# Fitting a helical minibinder to a DUF2218 protein

A site that mixes leucines, glycines and arginines poses three chemical problems at once. A binder must cover nonpolar side chains, meet exposed backbone, and accommodate positive charges that are costly to take out of water. Such a site lies on the target considered here, a DUF2218 domain-containing protein from Betaproteobacteria.

Target sequence: MALPWTRQRQRTMNSSPAEFRRALVQAFGAAVSGDDKLLRLATTDAELCFLMTPSPGRQLGLLHIAALQVEIGVERGDDAAVARLLAQVDRATLRGGG

Starting minibinder, 91 residues: GPLARAERKFQQDLRKFIRYHRRNFRRLAAYYRRVIRNAPGAASAAALRRQARADLAELRRMRAGHYQDVLRVHRENVREARLEEARRARQ

This is the structural model for those sequences.
Amino acid sequence: MALPWTRQRQRTMNSSPAEFRRALVQAFGAAVSGDDKLLRLATTDAELCFLMTPSPGRQLGLLHIAALQVEIGVERGDDAAVARLLAQVDRATLRGGG
Amino acid sequence: GPLARAERKFQQDLRKFIRYHRRNFRRLAAYYRRVIRNAPGAASAAALRRQARADLAELRRMRAGHYQDVLRVHRENVREARLEEARRARQ
């Protein structure tokens, strides 16, 4: 189901919903709410929602590679504030990065 | 300054990226060396080699996508650093 928000974005990630949620909570603390299906991130200047859909993973030998579709909707915020928050989200959810 | 900090962060992200994927490639290669060595015959060894090539190609695609994410974060950090430098120059 498409999110009812305007200015949707999509990401394909190699993480589980729990890993994605944990990364956001680690970076944003109490500003994050929701569960492993739908997360909200509400800051002073912007609010985003994340609809997470696990996809079938891949088994490469002994490696299991998770797959996750994330639809990102904008609930609140002007374009500049949303862009700044999305940049912070990308930094927070970068595998292996800070 | 702000640009130097962004570059240091990029180098840190690159080191983590390289370490993560080097580990995955090493583990995948070691797995396939082991199972091919233990294959019961030439036909099964050939099938396992084809499977190994397919899995390595998939891991390379995952690595390429991850690298694009590293670059995106770096571009955003540089953009923010340039804006900060402009603000400081006005003060």

All structures and all shifts in binding described here come from computation, and none has been checked by experiment. Each variant makes one change to the best design so far and is compared with it, and only improvements are carried forward.

## 1. Histidine in place of Tyr20

Tyr20, in the binder's first helix, lies against target Arg95 and hydrogen-bonds to it. The prediction makes histidine a loser for binding, by a wide margin. The variant cannot be placed reliably on the target, so its contacts are unknown. The smaller ring probably cannot reproduce tyrosine's reach and packing surface.

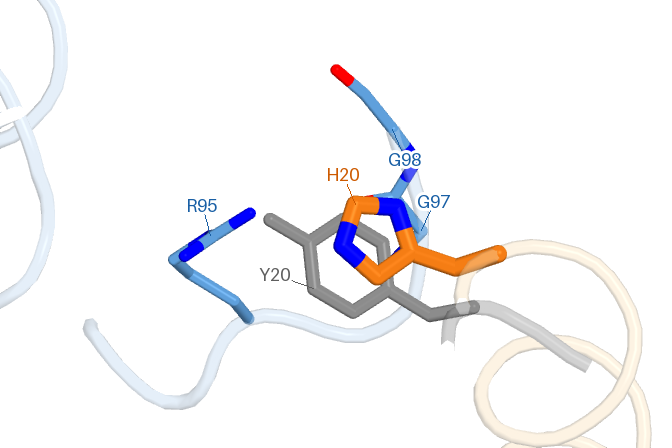
Histidine in place of Tyr20, with the old side chain gray, the new one orange, and target Arg95, Gly97 and Gly98 blue. These views use one predicted model apiece and draw its polar contacts as dashes; some don't hold up in repeat predictions, and the text doesn't count them.

## 2. Leucine in place of Asn24

Binder Asn24, a turn further along, rests on target Leu63. The predicted effect of leucine is greatly enhanced binding. Leu24 meets the same partner, while binder Arg27 loses its contact there. A hydrocarbon side chain likely suits Leu63 better than an amide, which sheds water without gaining a hydrogen bond. The change is carried forward.

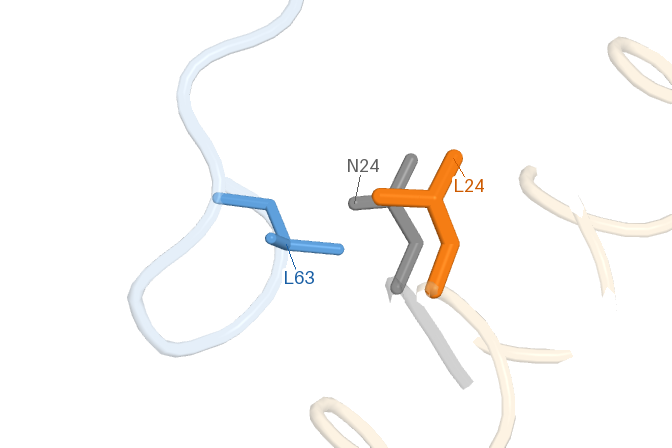
Leucine in place of Asn24, beside target Leu63.

## 3. Asparagine in place of His66

His66, in the binder's second helix, packs against target Arg95 and hydrogen-bonds to its backbone. Of this variant and the best design so far, the better predicted binder is the latter. Asn66 only grazes target Asn14. Binder Arg27 returns to target Leu63, but this apparently cannot replace the hold on Arg95.

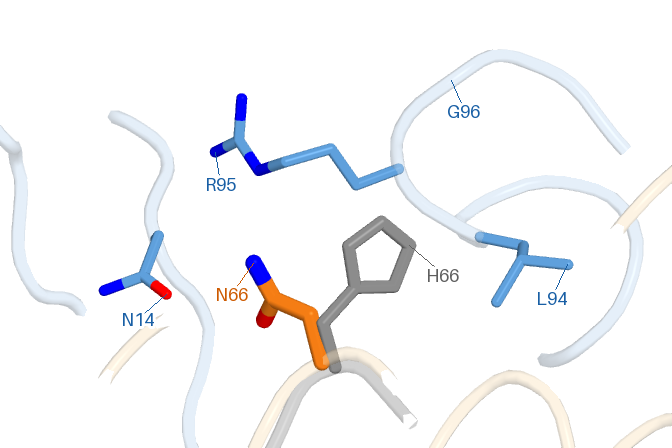
Asparagine in place of His66, with target Asn14, Leu94, Arg95 and Gly96.

## 4. Arginine in place of Lys16

Binder Lys16, in the first helix, brushes target Gly96 and Gly97. Arginine rates as neutral for predicted binding. It reaches target Gly98 too, but all these contacts remain faint. With the charge conserved, there seems little to distinguish the two, and lysine stays.

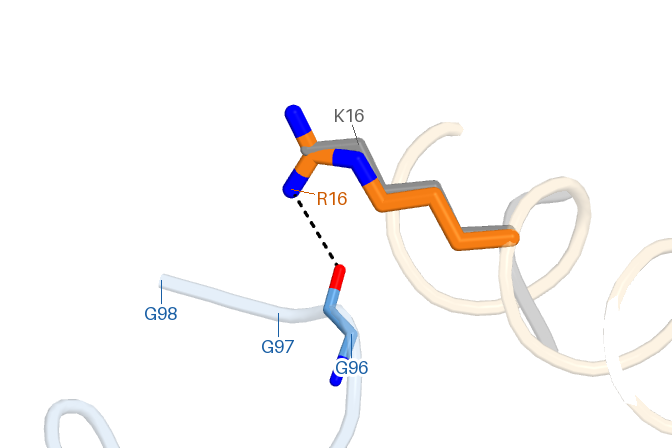
Arginine in place of Lys16, near target Gly96, Gly97 and Gly98.

## 5. Tryptophan in place of Glu76

Binder Glu76, in the second helix, touches target Ala87 and the similarly charged Asp90. The computed effect of tryptophan is reduced binding. The ring lies on target Ala83 and Ala87. Binder Arg72 loses target Arg11, while binder Arg27 regains target Leu63. Removing a repulsion might be expected to help, so the contacts do not readily explain the result.

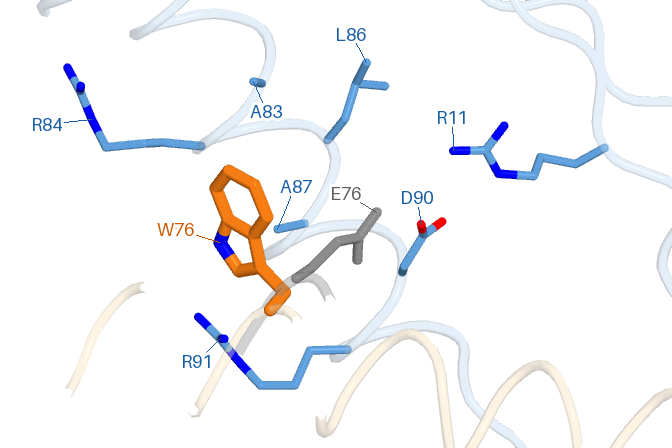
Tryptophan in place of Glu76, with target residues including Ala83, Ala87 and Asp90.

## 6. Tyrosine in place of Gly65

Binder Gly65, in the second helix, has no consistent partner on the target. Between the variant and the best design so far, the prediction favors neither. Tyr65 packs against target Thr12 and hydrogen-bonds to it, perhaps merely replacing bonds to water. Glycine stays.

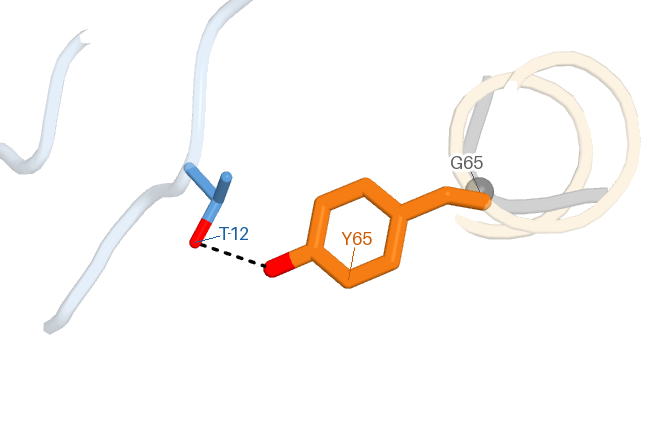
Tyrosine in place of Gly65, beside target Thr12.

## 7. Asparagine in place of Leu28

Binder Leu28, in the first helix, sits against Leu60 on a target strand. Asparagine is a predicted loser for binding. It makes only glancing contact with target Leu60 and Gly61. Although similar to leucine in shape, it is polar, and probably leaves this hydrophobic patch poorly covered.

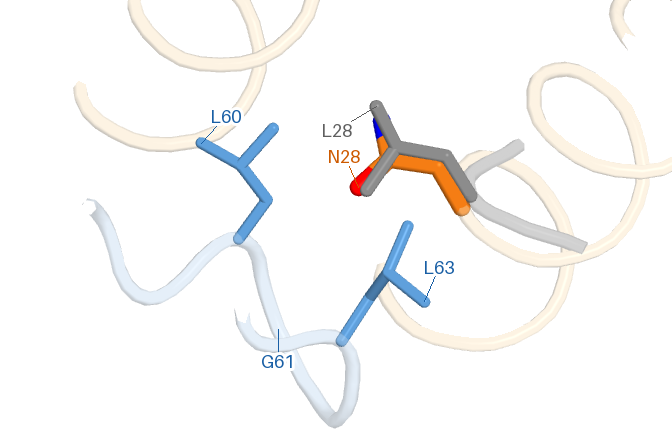
Asparagine in place of Leu28, with target Leu60, Gly61 and Leu63.

## 8. Isoleucine in place of Met62

Binder Met62, in the second helix, contacts target Asn14 and Ile65. The prediction for isoleucine is enhanced binding. Ile62 keeps only the contact with Ile65, while binder Lys9 gains target Gly98 and binder Arg27 regains target Leu63. A compact, branched side chain may lose less freedom on binding than flexible methionine does. The change is carried forward with Leu24.

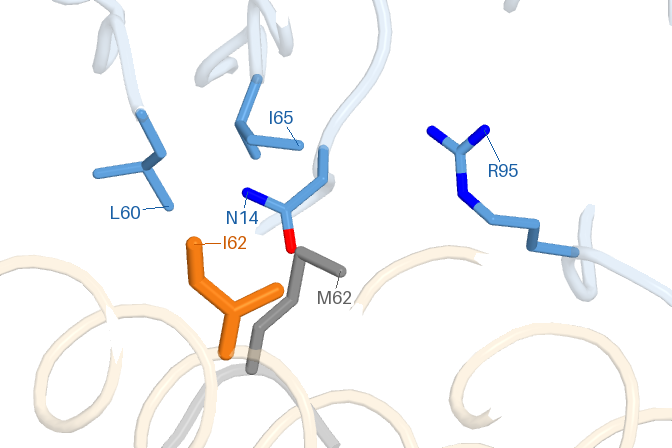
Isoleucine in place of Met62, with target Asn14, Leu60, Ile65 and Arg95.

## 9. Aspartate in place of Asn77

Binder Asn77, in the second helix, hydrogen-bonds to target Arg91. Of the two designs, neither is predicted to bind appreciably better. Binder Asp77 and Asp13 both form salt bridges with Arg91, but binder Glu80 loses its own, and binder Lys9 leaves target Gly98 to bring its positive charge against the arginine. Gains and losses plausibly cancel, and asparagine stays.

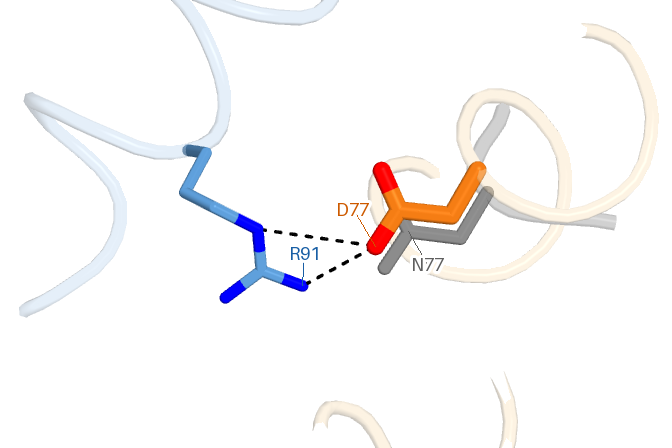
Aspartate in place of Asn77, beside target Arg91.

## 10. Valine in place of Tyr31

Binder Tyr31, in the first helix, covers Gly61 and Leu62 in a target loop. Valine is a heavy loser in predicted binding, and no dependable bound arrangement emerges. A broad ring can lie against the backbone that glycine leaves exposed, whereas valine is probably too short to reach it.

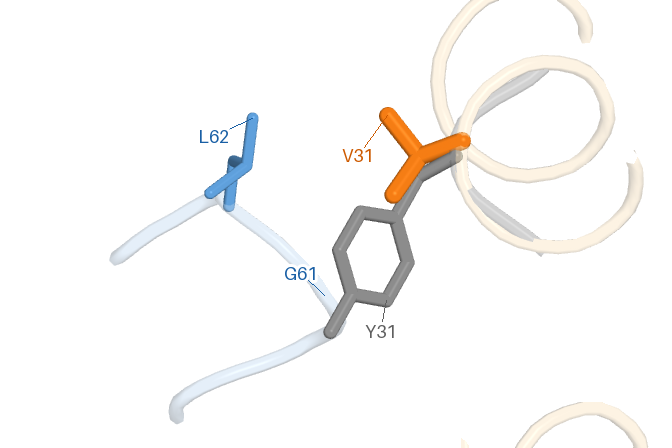
Valine in place of Tyr31, laid onto the earlier design's pose beside target Gly61 and Leu62.

## 11. Leucine in place of Glu80

Binder Glu80, in the second helix, forms a salt bridge with target Arg91. The computed effect of leucine is enhanced binding. Leu80 settles on Ala83 and Arg84 of the target helix, and Arg91 gains contacts with binder Lys9, Gln12 and Asp13. Some contacts with the target's tail disappear, including the hydrogen bond from binder His66 to the Arg95 backbone. The new packing and the arginine's new partners seem to outweigh these losses. The change is carried forward.

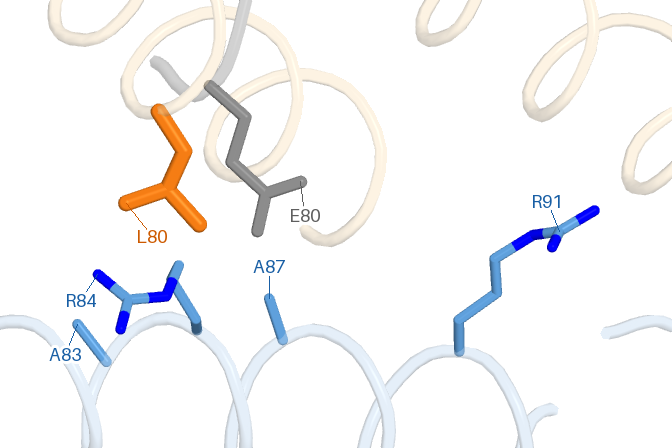
Leucine in place of Glu80, with target Ala83, Arg84, Ala87 and Arg91.

## 12. Methionine in place of Val73

Binder Val73, in the second helix, nestles among target Asp90, Arg91 and Leu94. Of the two designs, the better predicted binder is the one with valine, by far. Met73 retains Asp90 and Arg91 but loses Leu94, and binder Arg27 parts from target Leu62. The longer chain may not fit where the proteins approach closely.

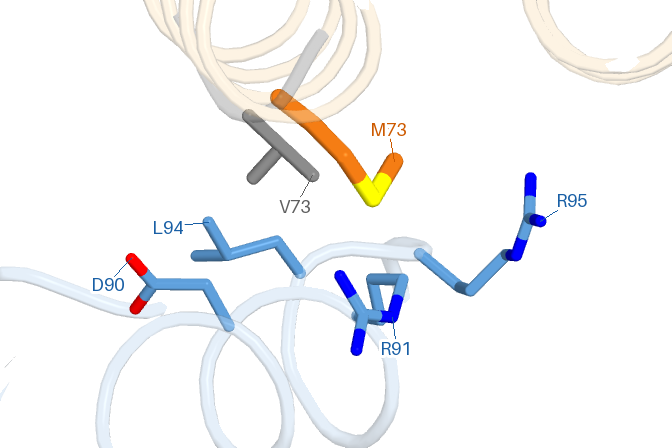
Methionine in place of Val73, with target Asp90, Arg91, Leu94 and Arg95.

## 13. Lysine in place of Leu80

Binder Leu80 rests on target Ala83 and Arg84. Lysine is predicted to be a loser by a large margin. That packing vanishes, and the new positive charge sits near target Arg91, which loses contacts with binder Lys9, Gln12 and Asp13. Repulsion and lost packing likely dominate, although binder His66, Arg72 and Glu76 recover contacts elsewhere.

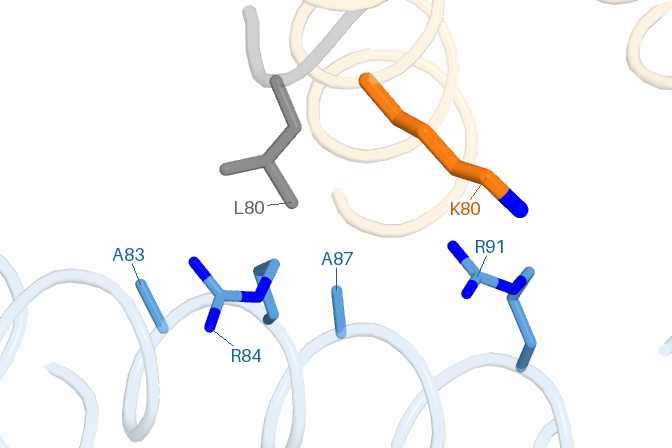
Lysine in place of Leu80, with target Ala83, Arg84, Ala87 and Arg91.

## 14. Tyrosine in place of Phe17

The backbone of binder Phe17, in the first helix, hydrogen-bonds to that of target Gly96. Tyrosine is predicted to do essentially nothing to binding. The bond persists, and binder Lys16 adds packing against target Gly98. A backbone interaction is presumably indifferent to the added hydroxyl, and phenylalanine stays.

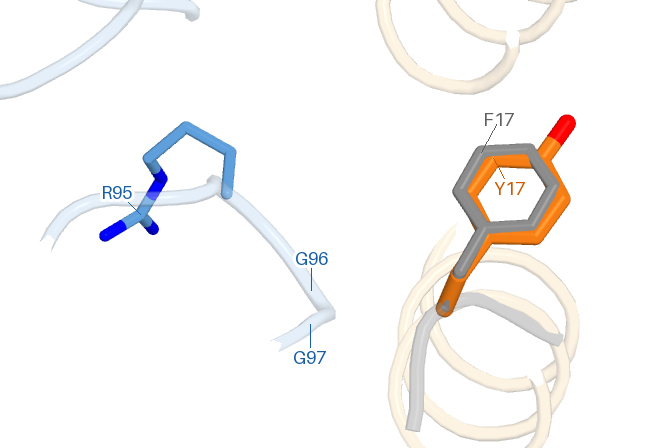
Tyrosine in place of Phe17, near target Arg95, Gly96 and Gly97.

## 15. Tryptophan in place of Asp69

Binder Asp69, in the second helix, only just reaches target Leu94. Of the pair, the best design so far is much the stronger predicted binder. Trp69 contacts target Arg11, Met13 and Leu94, but binder Lys16 loses target Gly97 and Gly98, and binder Arg27 loses target Leu62. The bulky ring may gain its local contacts by displacing other parts of the interface.

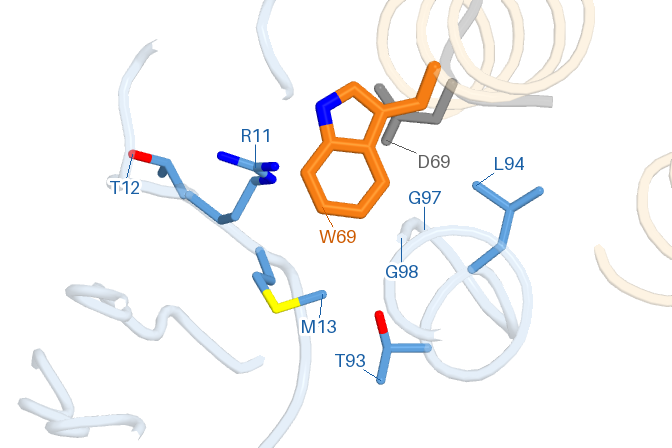
Tryptophan in place of Asp69, with target residues including Arg11, Met13 and Leu94.

## 16. Phenylalanine in place of Leu59

Binder Leu59, in the second helix, leans on target Leu60. Phenylalanine comes out neutral for computed binding. The ring only skims Leu60, while binder Arg27 and Leu28 lose target Leu62 and Leu63, respectively. The contacts do not explain why this costs so little. Leucine stays.

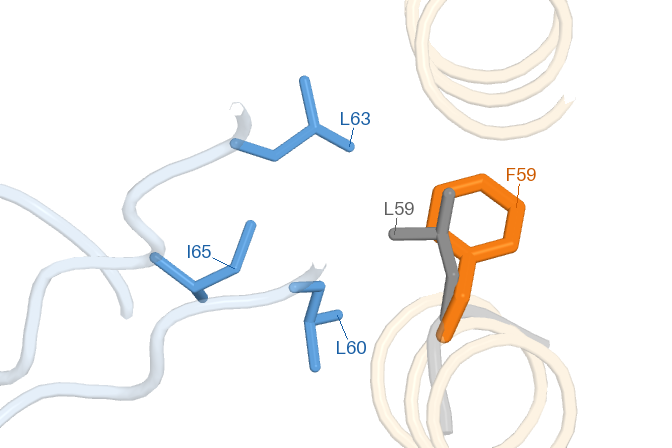
Phenylalanine in place of Leu59, with target Leu60, Leu63 and Ile65.

## 17. Arginine in place of Lys16

Binder Lys16 now packs against target Gly97 and hydrogen-bonds to the backbone of Gly98. In this setting, the prediction for arginine is little effect on binding. Arg16 keeps the hydrogen bond and shifts its packing to Gly98, but lies near the positive charge of target Arg91. Either basic residue seems able to serve, and lysine stays.

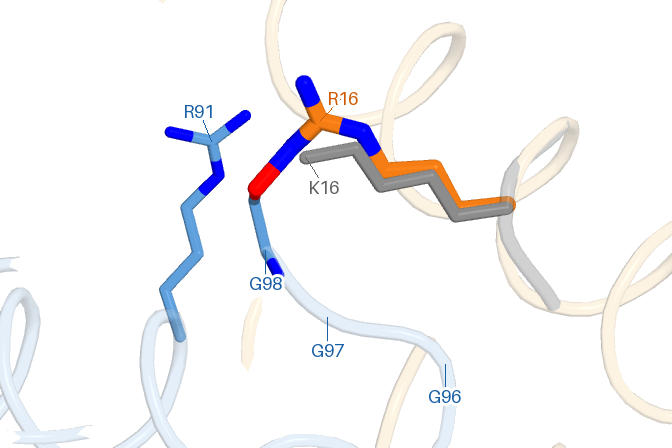
Arginine in place of Lys16, with target Arg91, Gly96, Gly97 and Gly98.

## 18. Asparagine in place of Asp13

Binder Asp13, in the first helix, touches target Arg91 and Leu94, forming a salt bridge with the arginine and a hydrogen bond to the backbone of target Gly98. Of the two designs, the better predicted binder is the one with aspartate. Asn13 retains only Leu94, and Arg91 exchanges binder Lys9 and Gln12 for binder Asn77. Since the side chains are nearly the same size, the lost charge is the likely cause.

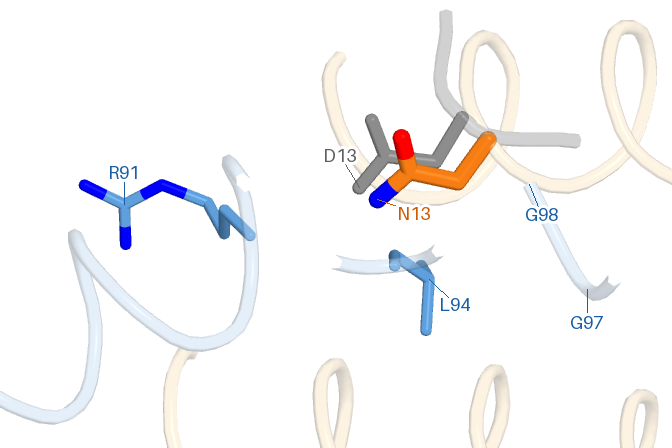
Asparagine in place of Asp13, with target Arg91, Leu94, Gly97 and Gly98.

## The best design

Variant 11, which combines Leu24, Ile62 and Leu80, is the best overall and is predicted to bind far better than the start.

Its sequence: GPLARAERKFQQDLRKFIRYHRRLFRRLAAYYRRVIRNAPGAASAAALRRQARADLAELRRIRAGHYQDVLRVHRENVRLARLEEARRARQ

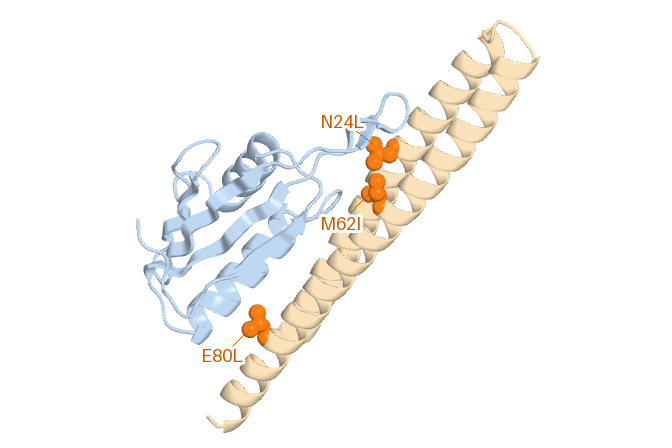
The final complex, with the target pale blue, the binder pale orange, and the changed side chains Leu24, Ile62 and Leu80 as orange spheres.

## What this target wants from a binder

Over target Leu60, Leu63 and Ile65, the predictions favor aliphatic side chains: leucine at binder positions 24 and 28, where asparagine fares worse, and isoleucine at 62. Against the target's loops they favor rings, with binder Tyr31 over Gly61 and Leu62, and binder Tyr20 and His66 beside Arg95. Smaller replacements lose predicted binding at each of these ring positions.

Around the target helix, the predictions favor a negative charge at binder position 13 for Arg91, compact valine at 73, and nonpolar leucine at 80, even at the price of a salt bridge. They argue against lysine at 80, methionine at 73, and tryptophan at 69 or 76. Binder positions 16, 17, 59, 65 and 77 tolerate the changes tried without benefiting from them. On this target, a new contact is best judged by what it does to the rest of the modelled interface.